# Shaping an antibody Fv against a DUF2007 protein

The target is a DUF2007 domain-containing protein from Bacteroidota: MEKDWKKIQVYNSAVEAEIVKQMLEENGVHAVLLNKQDSSYLFGKIELYVHEDMEQEALRLIKDNEENNIGAEDVN

The starting antibody Fv: VH: EVQLQQSGPELVQPGASVKISCKTSGYNFLFLVMHWVKQSHGKSLEWIGGIRADTDGASYKQSFKDKATLTVDKSSSTAYMELNSLTSEDSAVYYCATNQLDYWGQGTLVTVSA VL: DILLTQSPAILSVSPGERVSFSCRASQSISDDLHWFQQRINGSPRLLIEYTSISGSGIPSRFSGSGSGTDFTLTINSVESEDIADYYCQQDHSFPYTFGSGTKLEIK

The target's site spans strand residues Lys7 to Val10 and Glu47, helix residues Val15, Glu16 and Ile19, and loops at Asn12 to Ser13 and Ser40 to Lys45. Binder residues are marked VH or VL and numbered sequentially along each chain; unmarked residues are the target's.

Nothing here is measured: all structures and outcomes are predictions. Each variant is built on and compared with the template, the best design so far.

## 1. VH 31, 52 and 100

VH Phe31 rests on Ser13, Val15, Glu16 and Ile19, VH Arg52 grips Leu42 and Phe43, and VH Gln100 meets Val10 and Asn12. Would changing VH Phe31 to Ala, Arg52 to Phe and Gln100 to Tyr compromise the binder's hold?

Probably not; the predicted hold is similar, and the template stays. The binder docks differently, however: VH Ala31 loses steady contact, VH Phe52 lies against Trp5, Val32 to Leu34 and Tyr49, and VH Tyr100 meets Lys36. The tie therefore says little about the original site.

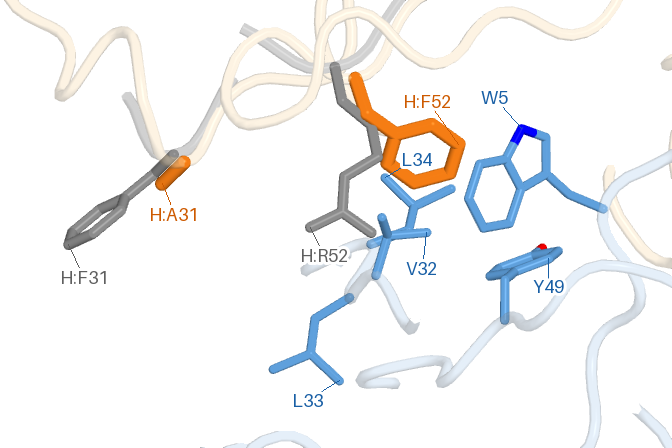
VH Arg52 to Phe and Phe31 to Ala, superimposed near Trp5, Leu33 and Tyr49, with old side chains gray, new ones orange and target residues blue. Here and below, any dashes link polar atoms that lie close in one sampled model; only those that persist from model to model count as bonds in the text.

## 2. VL 94

VL Phe94 lies against Asp38, Tyr41, Phe43 and Gly44. Is there any benefit from changing it to Leu?

Yes, a predicted benefit, and this becomes the template. VL Leu94 keeps only Phe43, but the binder shifts, letting VH Tyr27 lean on Glu16 and VH Arg52 hydrogen-bond to the Asn12 backbone. The smaller hydrophobic side chain may allow better seating overall.

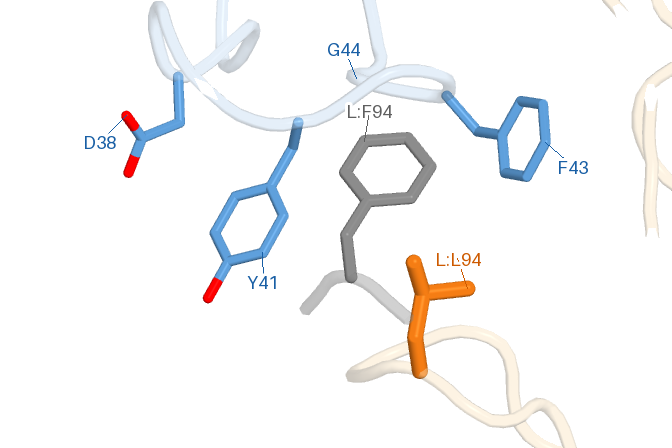
VL Phe94 to Leu beside Asp38, Tyr41, Phe43 and Gly44.

## 3. VH 31, 33 and 51

VH Phe31 covers Ser13, Val15 and Glu16, VH Val33 meets Asn12 and Phe43, and VH Ile51 grazes Phe43. Does changing VH Phe31 to Ser, Val33 to Ile and Ile51 to Phe leave affinity intact?

No, predicted affinity drops sharply, and no reliable docking emerges. Lost aromatic cover or crowding near Phe43 could be responsible.

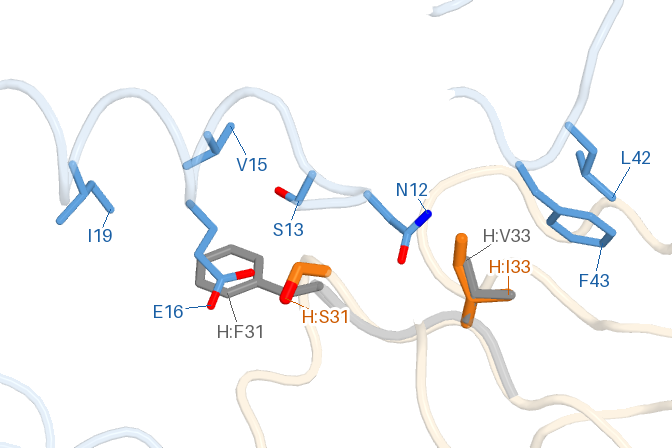
VH Phe31 to Ser and Val33 to Ile, overlaid on the template's pose near Asn12, Val15 and Phe43.

## 4. VH 100 and VL 52

VH Gln100 touches Val10 and hydrogen-bonds to Asn12, while VL Ser52 has no steady partner. Does changing VH Gln100 to Asn and VL Ser52 to Tyr favour or disfavour binding?

It favours predicted binding, and both changes enter the template. VH Asn100 hydrogen-bonds to Asn12, Lys45 and the Val10 backbone, while VL Tyr52 only brushes Lys7. The binder shifts, and VL Asp32 loses its salt bridge to Lys45. The shorter amide plausibly fits this polar spot better, though neither change is tested alone.

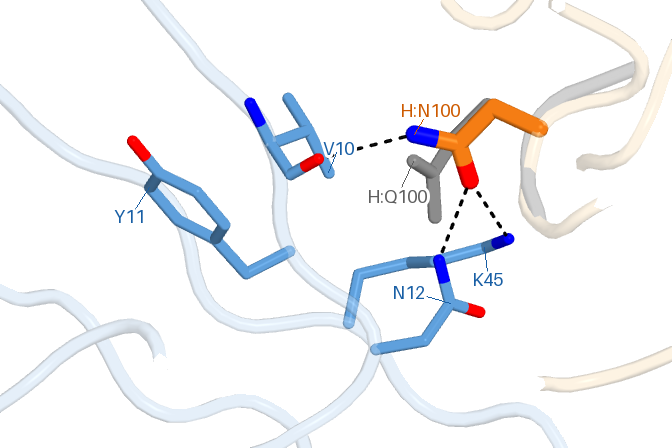
VH Gln100 to Asn among Val10, Tyr11, Asn12 and Lys45.

## 5. VH 31, 57 and 59

VH Phe31 covers the start of the helix, VH Gly57 skims Leu42, and VH Ser59 meets Phe43. How would binding fare with VH Phe31 to Glu, Gly57 to Met and Ser59 to Leu?

Predicted binding is badly impaired. VH Met57 and Leu59 both reach Leu42, but VH Glu31 keeps only Ser13, and VH Tyr27 loses Glu16 as the binder moves. A carboxylate probably suits neither hydrophobic Val15 nor acidic Glu16.

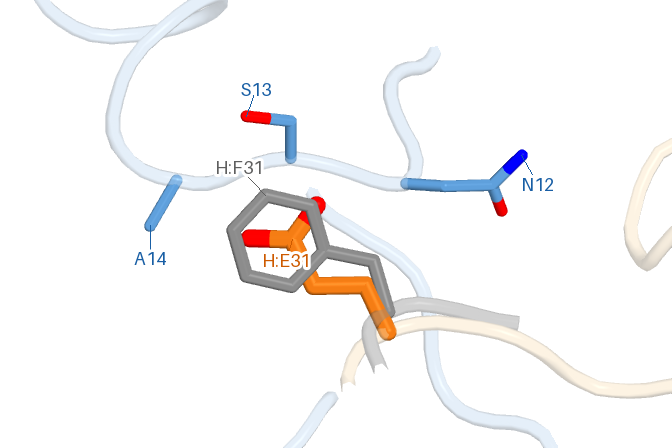
VH Phe31 to Glu, superimposed beside Asn12, Ser13 and Ala14.

## 6. VH 31 and 33

VH Phe31 sits on Ser13, Val15 and Glu16, and VH Val33 on Asn12 and Phe43. True or false: changing VH Phe31 to Ile and Val33 to Leu would favour binding?

False; the prediction is far poorer, with no dependable pose. Both positions stay hydrophobic, which suggests that shape matters at one or both.

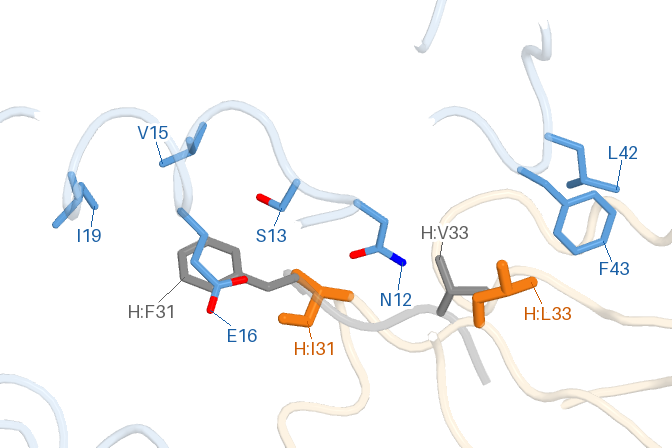
VH Phe31 to Ile and Val33 to Leu near Asn12, Val15, Glu16 and Phe43.

## 7. VH 31 and 58

VH Phe31 rests against the helix, and VH Ala58 grazes Leu42. Would changing VH Phe31 to Trp and Ala58 to Gly loosen the hold?

Unlikely; the predicted hold is much the same, and the template stays. VH Trp31 preserves the phenylalanine's contacts and adds Ile19, while VH Gly58 still grazes Leu42. Another broad aromatic face seems acceptable here.

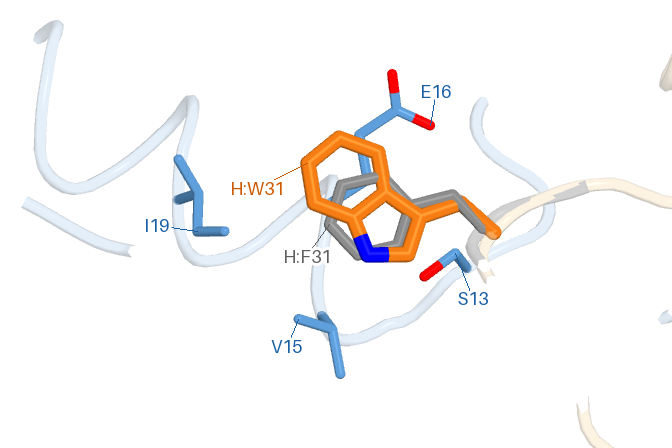
VH Phe31 to Trp against Ser13, Val15, Glu16 and Ile19.

## 8. VH 57

VH Gly57 hardly reaches Leu42. Does changing it to Leu bring any benefit?

Neither benefit nor harm is predicted, so the template stays. VH Leu57 nestles against Leu42 and the binder shifts, but this hydrophobic pairing is apparently not enough alone.

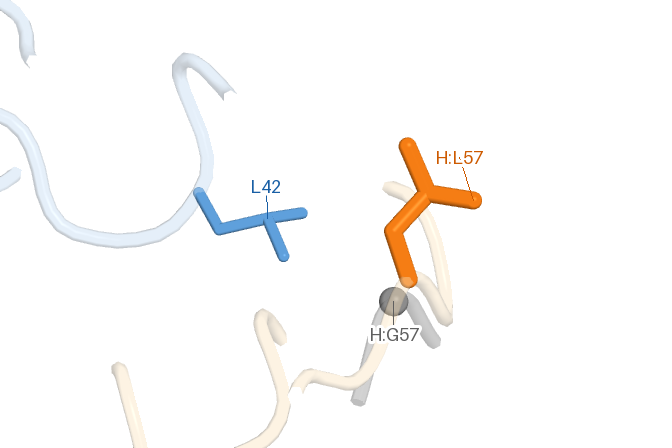
VH Gly57 to Leu beside Leu42.

## 9. VH 57 and 58, VL 91

VH Gly57 and Ala58 skim Leu42, and VL Asp91 forms a salt bridge with Lys45. Is affinity left as it was by VH Gly57 to Leu, VH Ala58 to Thr and VL Asp91 to Asn?

No, predicted affinity increases, and all three changes join the template. VH Leu57 contacts Leu42, VH Thr58 has no steady partner, and VL Asn91 brushes Tyr41. VL Asp31 now pairs with Lys45, and VH Arg52 trades the Leu42 backbone for that of Phe43. Since VH Leu57 alone is neutral, the gain probably needs one or both companions. Removing a charge may be affordable because another aspartate serves the lysine.

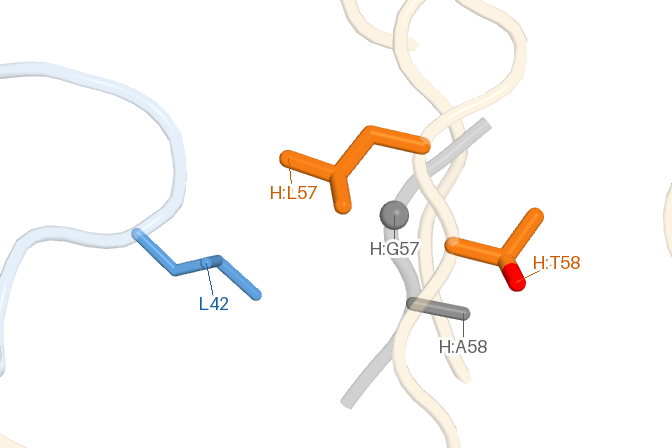
VH Gly57 to Leu and Ala58 to Thr near Leu42.

## 10. VH 35, VL 31 and 96

VH His35 lies against Phe43, which VL Tyr96 grazes. VL Asp31 pairs with Lys7 and Lys45, close to Glu47. Do VH His35 to Gln, VL Asp31 to Leu and VL Tyr96 to Glu favour or disfavour binding?

They strongly disfavour predicted binding. VL Leu31 cannot form salt bridges and merely brushes Lys7. VH Gln35 and VL Glu96 stay by Phe43, but VH Arg52 and Ser59 lose it. Both the lost charge pairing and an acid beside the ring could hurt.

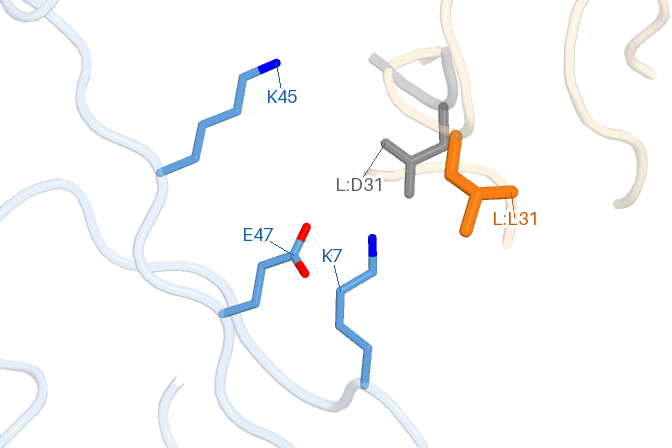
VL Asp31 to Leu near Lys7, Lys45 and Glu47.

## 11. VH 51 and 57, VL 50

VH Ile51 skims Phe43, VH Leu57 meets Leu42, and VL Tyr50 rests on Val10 and Lys45. What comes of VH Ile51 to Asp, VH Leu57 to Ile and VL Tyr50 to Leu?

Predicted binding is impaired. The VH replacements keep similar contacts, while VL Leu50 leaves Lys45 to lie along Lys7 to Val10. The VH Asn100 bond to Asn12 and the VL Asp31 bridge to Lys45 disappear, perhaps outweighing the extra strand contact.

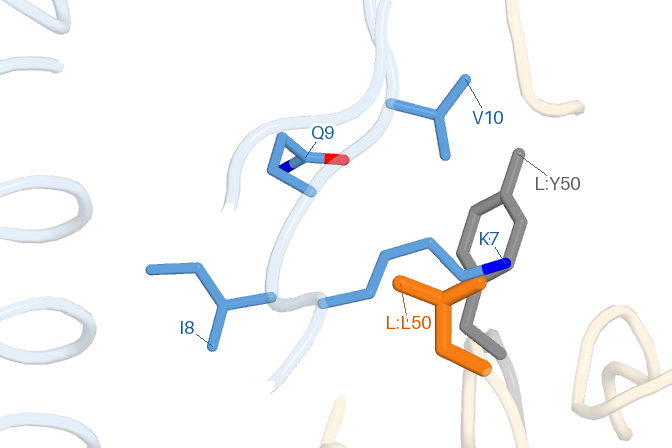
VL Tyr50 to Leu, superimposed along Lys7, Ile8, Gln9 and Val10.

## 12. VH 57, VL 53 and 94

VH Leu57 and VL Leu94 both now touch Leu42, and VL Ile53 rests on Lys7 and Ile8. True or false: VH Leu57 to Gly, VL Ile53 to Thr and VL Leu94 to Ile would favour binding?

False; predicted binding is much weaker. VH Gly57 scarcely reaches Leu42, VL Thr53 lets go of the strand, and VL Ile94 moves to Phe43 in a shifted pose. Thinner hydrophobic contact in both regions is a plausible cause.

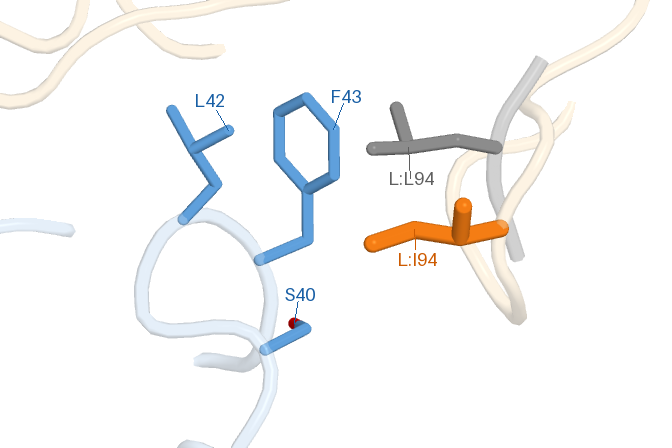
VL Leu94 to Ile near Ser40, Leu42 and Phe43.

## 13. VH 99

VH Asn99 makes only glancing contact with Asn12. Would changing it to Ser compromise the hold?

Yes, severely, in the prediction. VH Ser99 still grazes Asn12, but VH Asn100 loses its bond there, VL Asp31 loses Lys45, and VL Asp32 slips off Tyr41. The asparagine's own contact cannot explain this; it may hold CDR-H3 in shape for its neighbours.

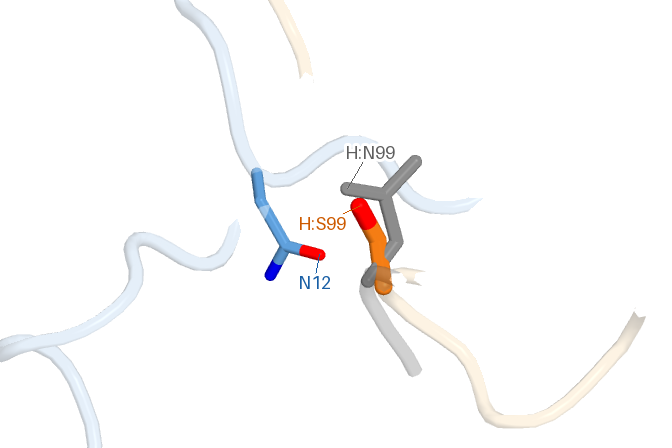
VH Asn99 to Ser beside Asn12.

## 14. VH 26 and 59, VL 96

VH Gly26 has no steady partner, VH Ser59 meets Phe43, and VL Tyr96 skims it. Is anything gained from VH Gly26 to Val, VH Ser59 to Leu and VL Tyr96 to Ser?

Nothing; the set is a large predicted liability. VH Val26 stays unengaged, VH Leu59 meets Leu42, and VL Ser96 meets Phe43. The binder shifts, and VH Val33 swaps Phe43 for Leu42, suggesting that the pocket around the ring is disturbed.

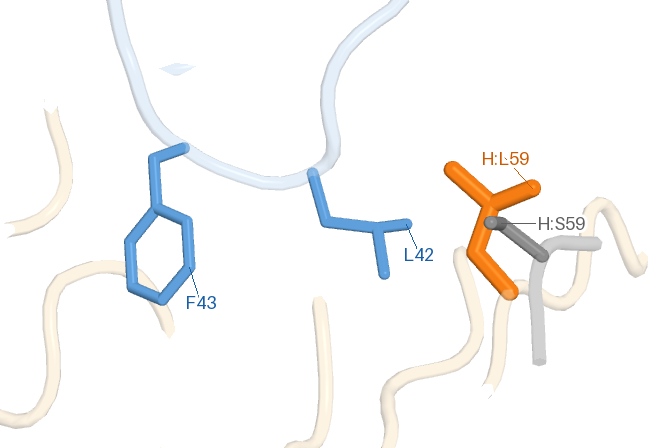
VH Ser59 to Leu beside Leu42 and Phe43.

## 15. VH 100, VL 31 and 52

VH Asn100 bonds to Asn12 and the Val10 backbone, VL Asp31 pairs with Lys7 and Lys45, and VL Tyr52 brushes Lys7. Does affinity survive VH Asn100 to Thr, VL Asp31 to Tyr and VL Tyr52 to Ile?

No, predicted affinity falls steeply, and the binder finds no convincing placement. Losing the amide and the carboxylate together probably removes key polar anchors.

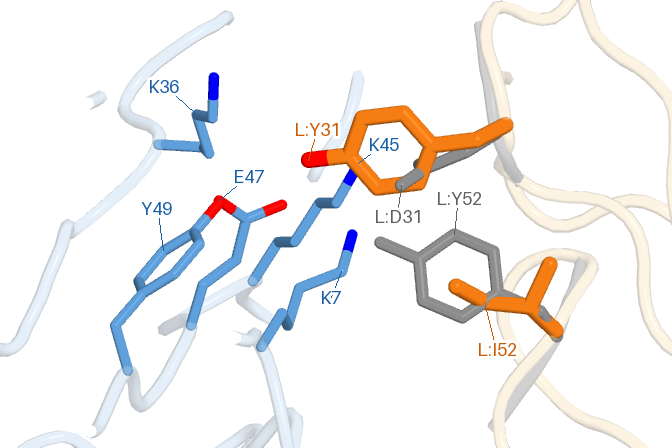
VL Asp31 to Tyr and Tyr52 to Ile, overlaid on the template's pose near Lys7, Lys45 and Glu47.

## 16. VH 51 and 59, VL 94

VH Ile51 grazes Phe43, VH Ser59 sits against it, and VL Leu94 touches Leu42. Do VH Ile51 to Glu, VH Ser59 to Gly and VL Leu94 to Ile help or hinder binding?

They greatly hinder predicted binding. VH Glu51 and Gly59 only skim the loop, VL Ile94 moves to Tyr41 and Phe43, and VH Arg52 loses Phe43 as the pose shifts. The loop may seat poorly, though no single change can be blamed.

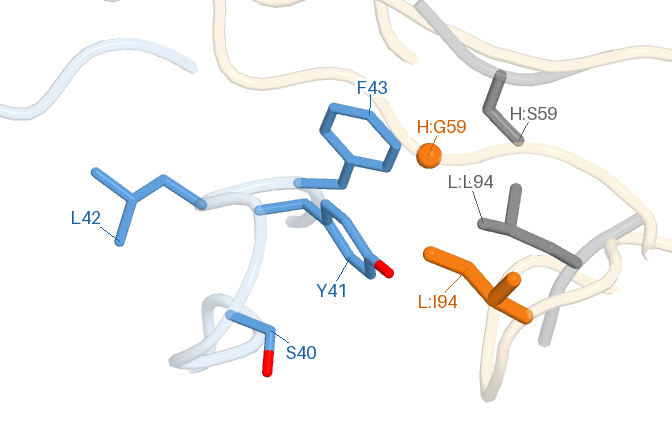
VL Leu94 to Ile and VH Ser59 to Gly around Ser40 to Phe43.

## 17. VH 28 and 31

VH Asn28 has no steady partner, while VH Phe31 covers Ser13, Val15 and Glu16. How does binding respond to VH Asn28 to Val and Phe31 to Leu?

Predicted binding is greatly impaired. VH Val28 remains unengaged, and VH Leu31 retains only Ser13. Leucine seems unable to span the helix as a ring does, although VH Val28 could also affect loop shape.

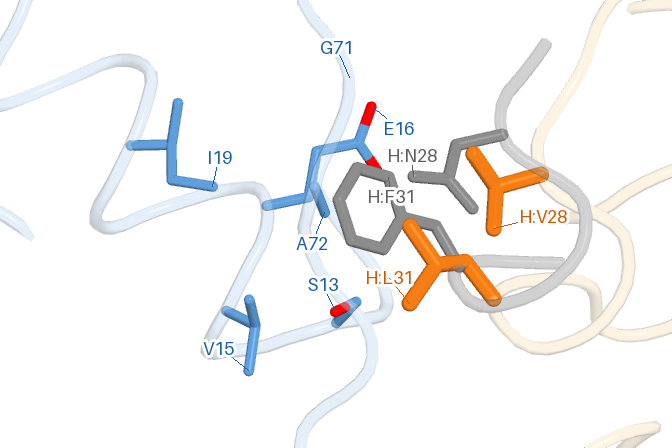
VH Phe31 to Leu and Asn28 to Val near Ser13, Val15, Glu16 and Ile19.

## 18. VL 53

VL Ile53 rests on Lys7 and Ile8. True or false: changing it to Met would favour binding?

False; predicted binding is essentially unaffected, and the template stays. VL Met53 also reaches Gln9 and Val10, but its greater flexibility may offset the added contact.

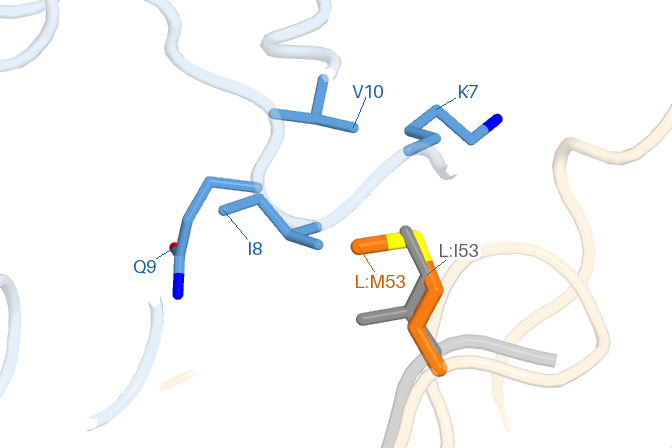
VL Ile53 to Met along Lys7, Ile8, Gln9 and Val10.

## Which design comes out best?

Variant 9 does, with a confidently modelled interface and far better predicted binding than the start. It carries VH Gly57 to Leu, Ala58 to Thr and Gln100 to Asn, with VL Ser52 to Tyr, Asp91 to Asn and Phe94 to Leu.

Its sequences are: VH: EVQLQQSGPELVQPGASVKISCKTSGYNFLFLVMHWVKQSHGKSLEWIGGIRADTDLTSYKQSFKDKATLTVDKSSSTAYMELNSLTSEDSAVYYCATNNLDYWGQGTLVTVSA VL: DILLTQSPAILSVSPGERVSFSCRASQSISDDLHWFQQRINGSPRLLIEYTYISGSGIPSRFSGSGSGTDFTLTINSVESEDIADYYCQQNHSLPYTFGSGTKLEIK

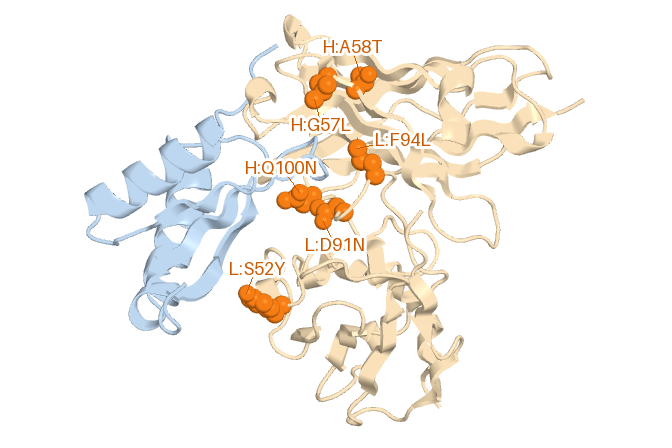
The final complex, with the target pale blue, the binder pale orange and side chains that differ from the start as orange spheres.

## What does this target want from a binder?

At the helix, the predictions favour an aromatic VH 31, Phe or Trp, with VH Tyr27 bonding to Glu16. At Asn12 and the Val10 backbone, they favour the short amide of VH Asn100, apparently supported by VH Asn99.

Around Phe43, they favour keeping VH Val33, His35, Arg52 and the small Ser59. Leu42 sits between leucines at VH 57 and VL 94, with Leu preferred to Phe at the latter, while VL Asp32 and His92 hydrogen-bond to Tyr41. Along the strand, the favoured arrangement has VL Tyr50, Ile or Met at VL 53, and aspartates at VL 31 and 32 to meet Lys7 and Lys45.

The predictions argue against shortening VH Asn99 to Ser. Less certainly, because these changes come in groups, they disfavour a non-aromatic VH 31 in this pose, an uncharged VL 31, Ile at VL 94, and acids or added bulk around Phe43. Extra contact alone need not improve predicted binding, and a residue that hardly meets the target can still be important.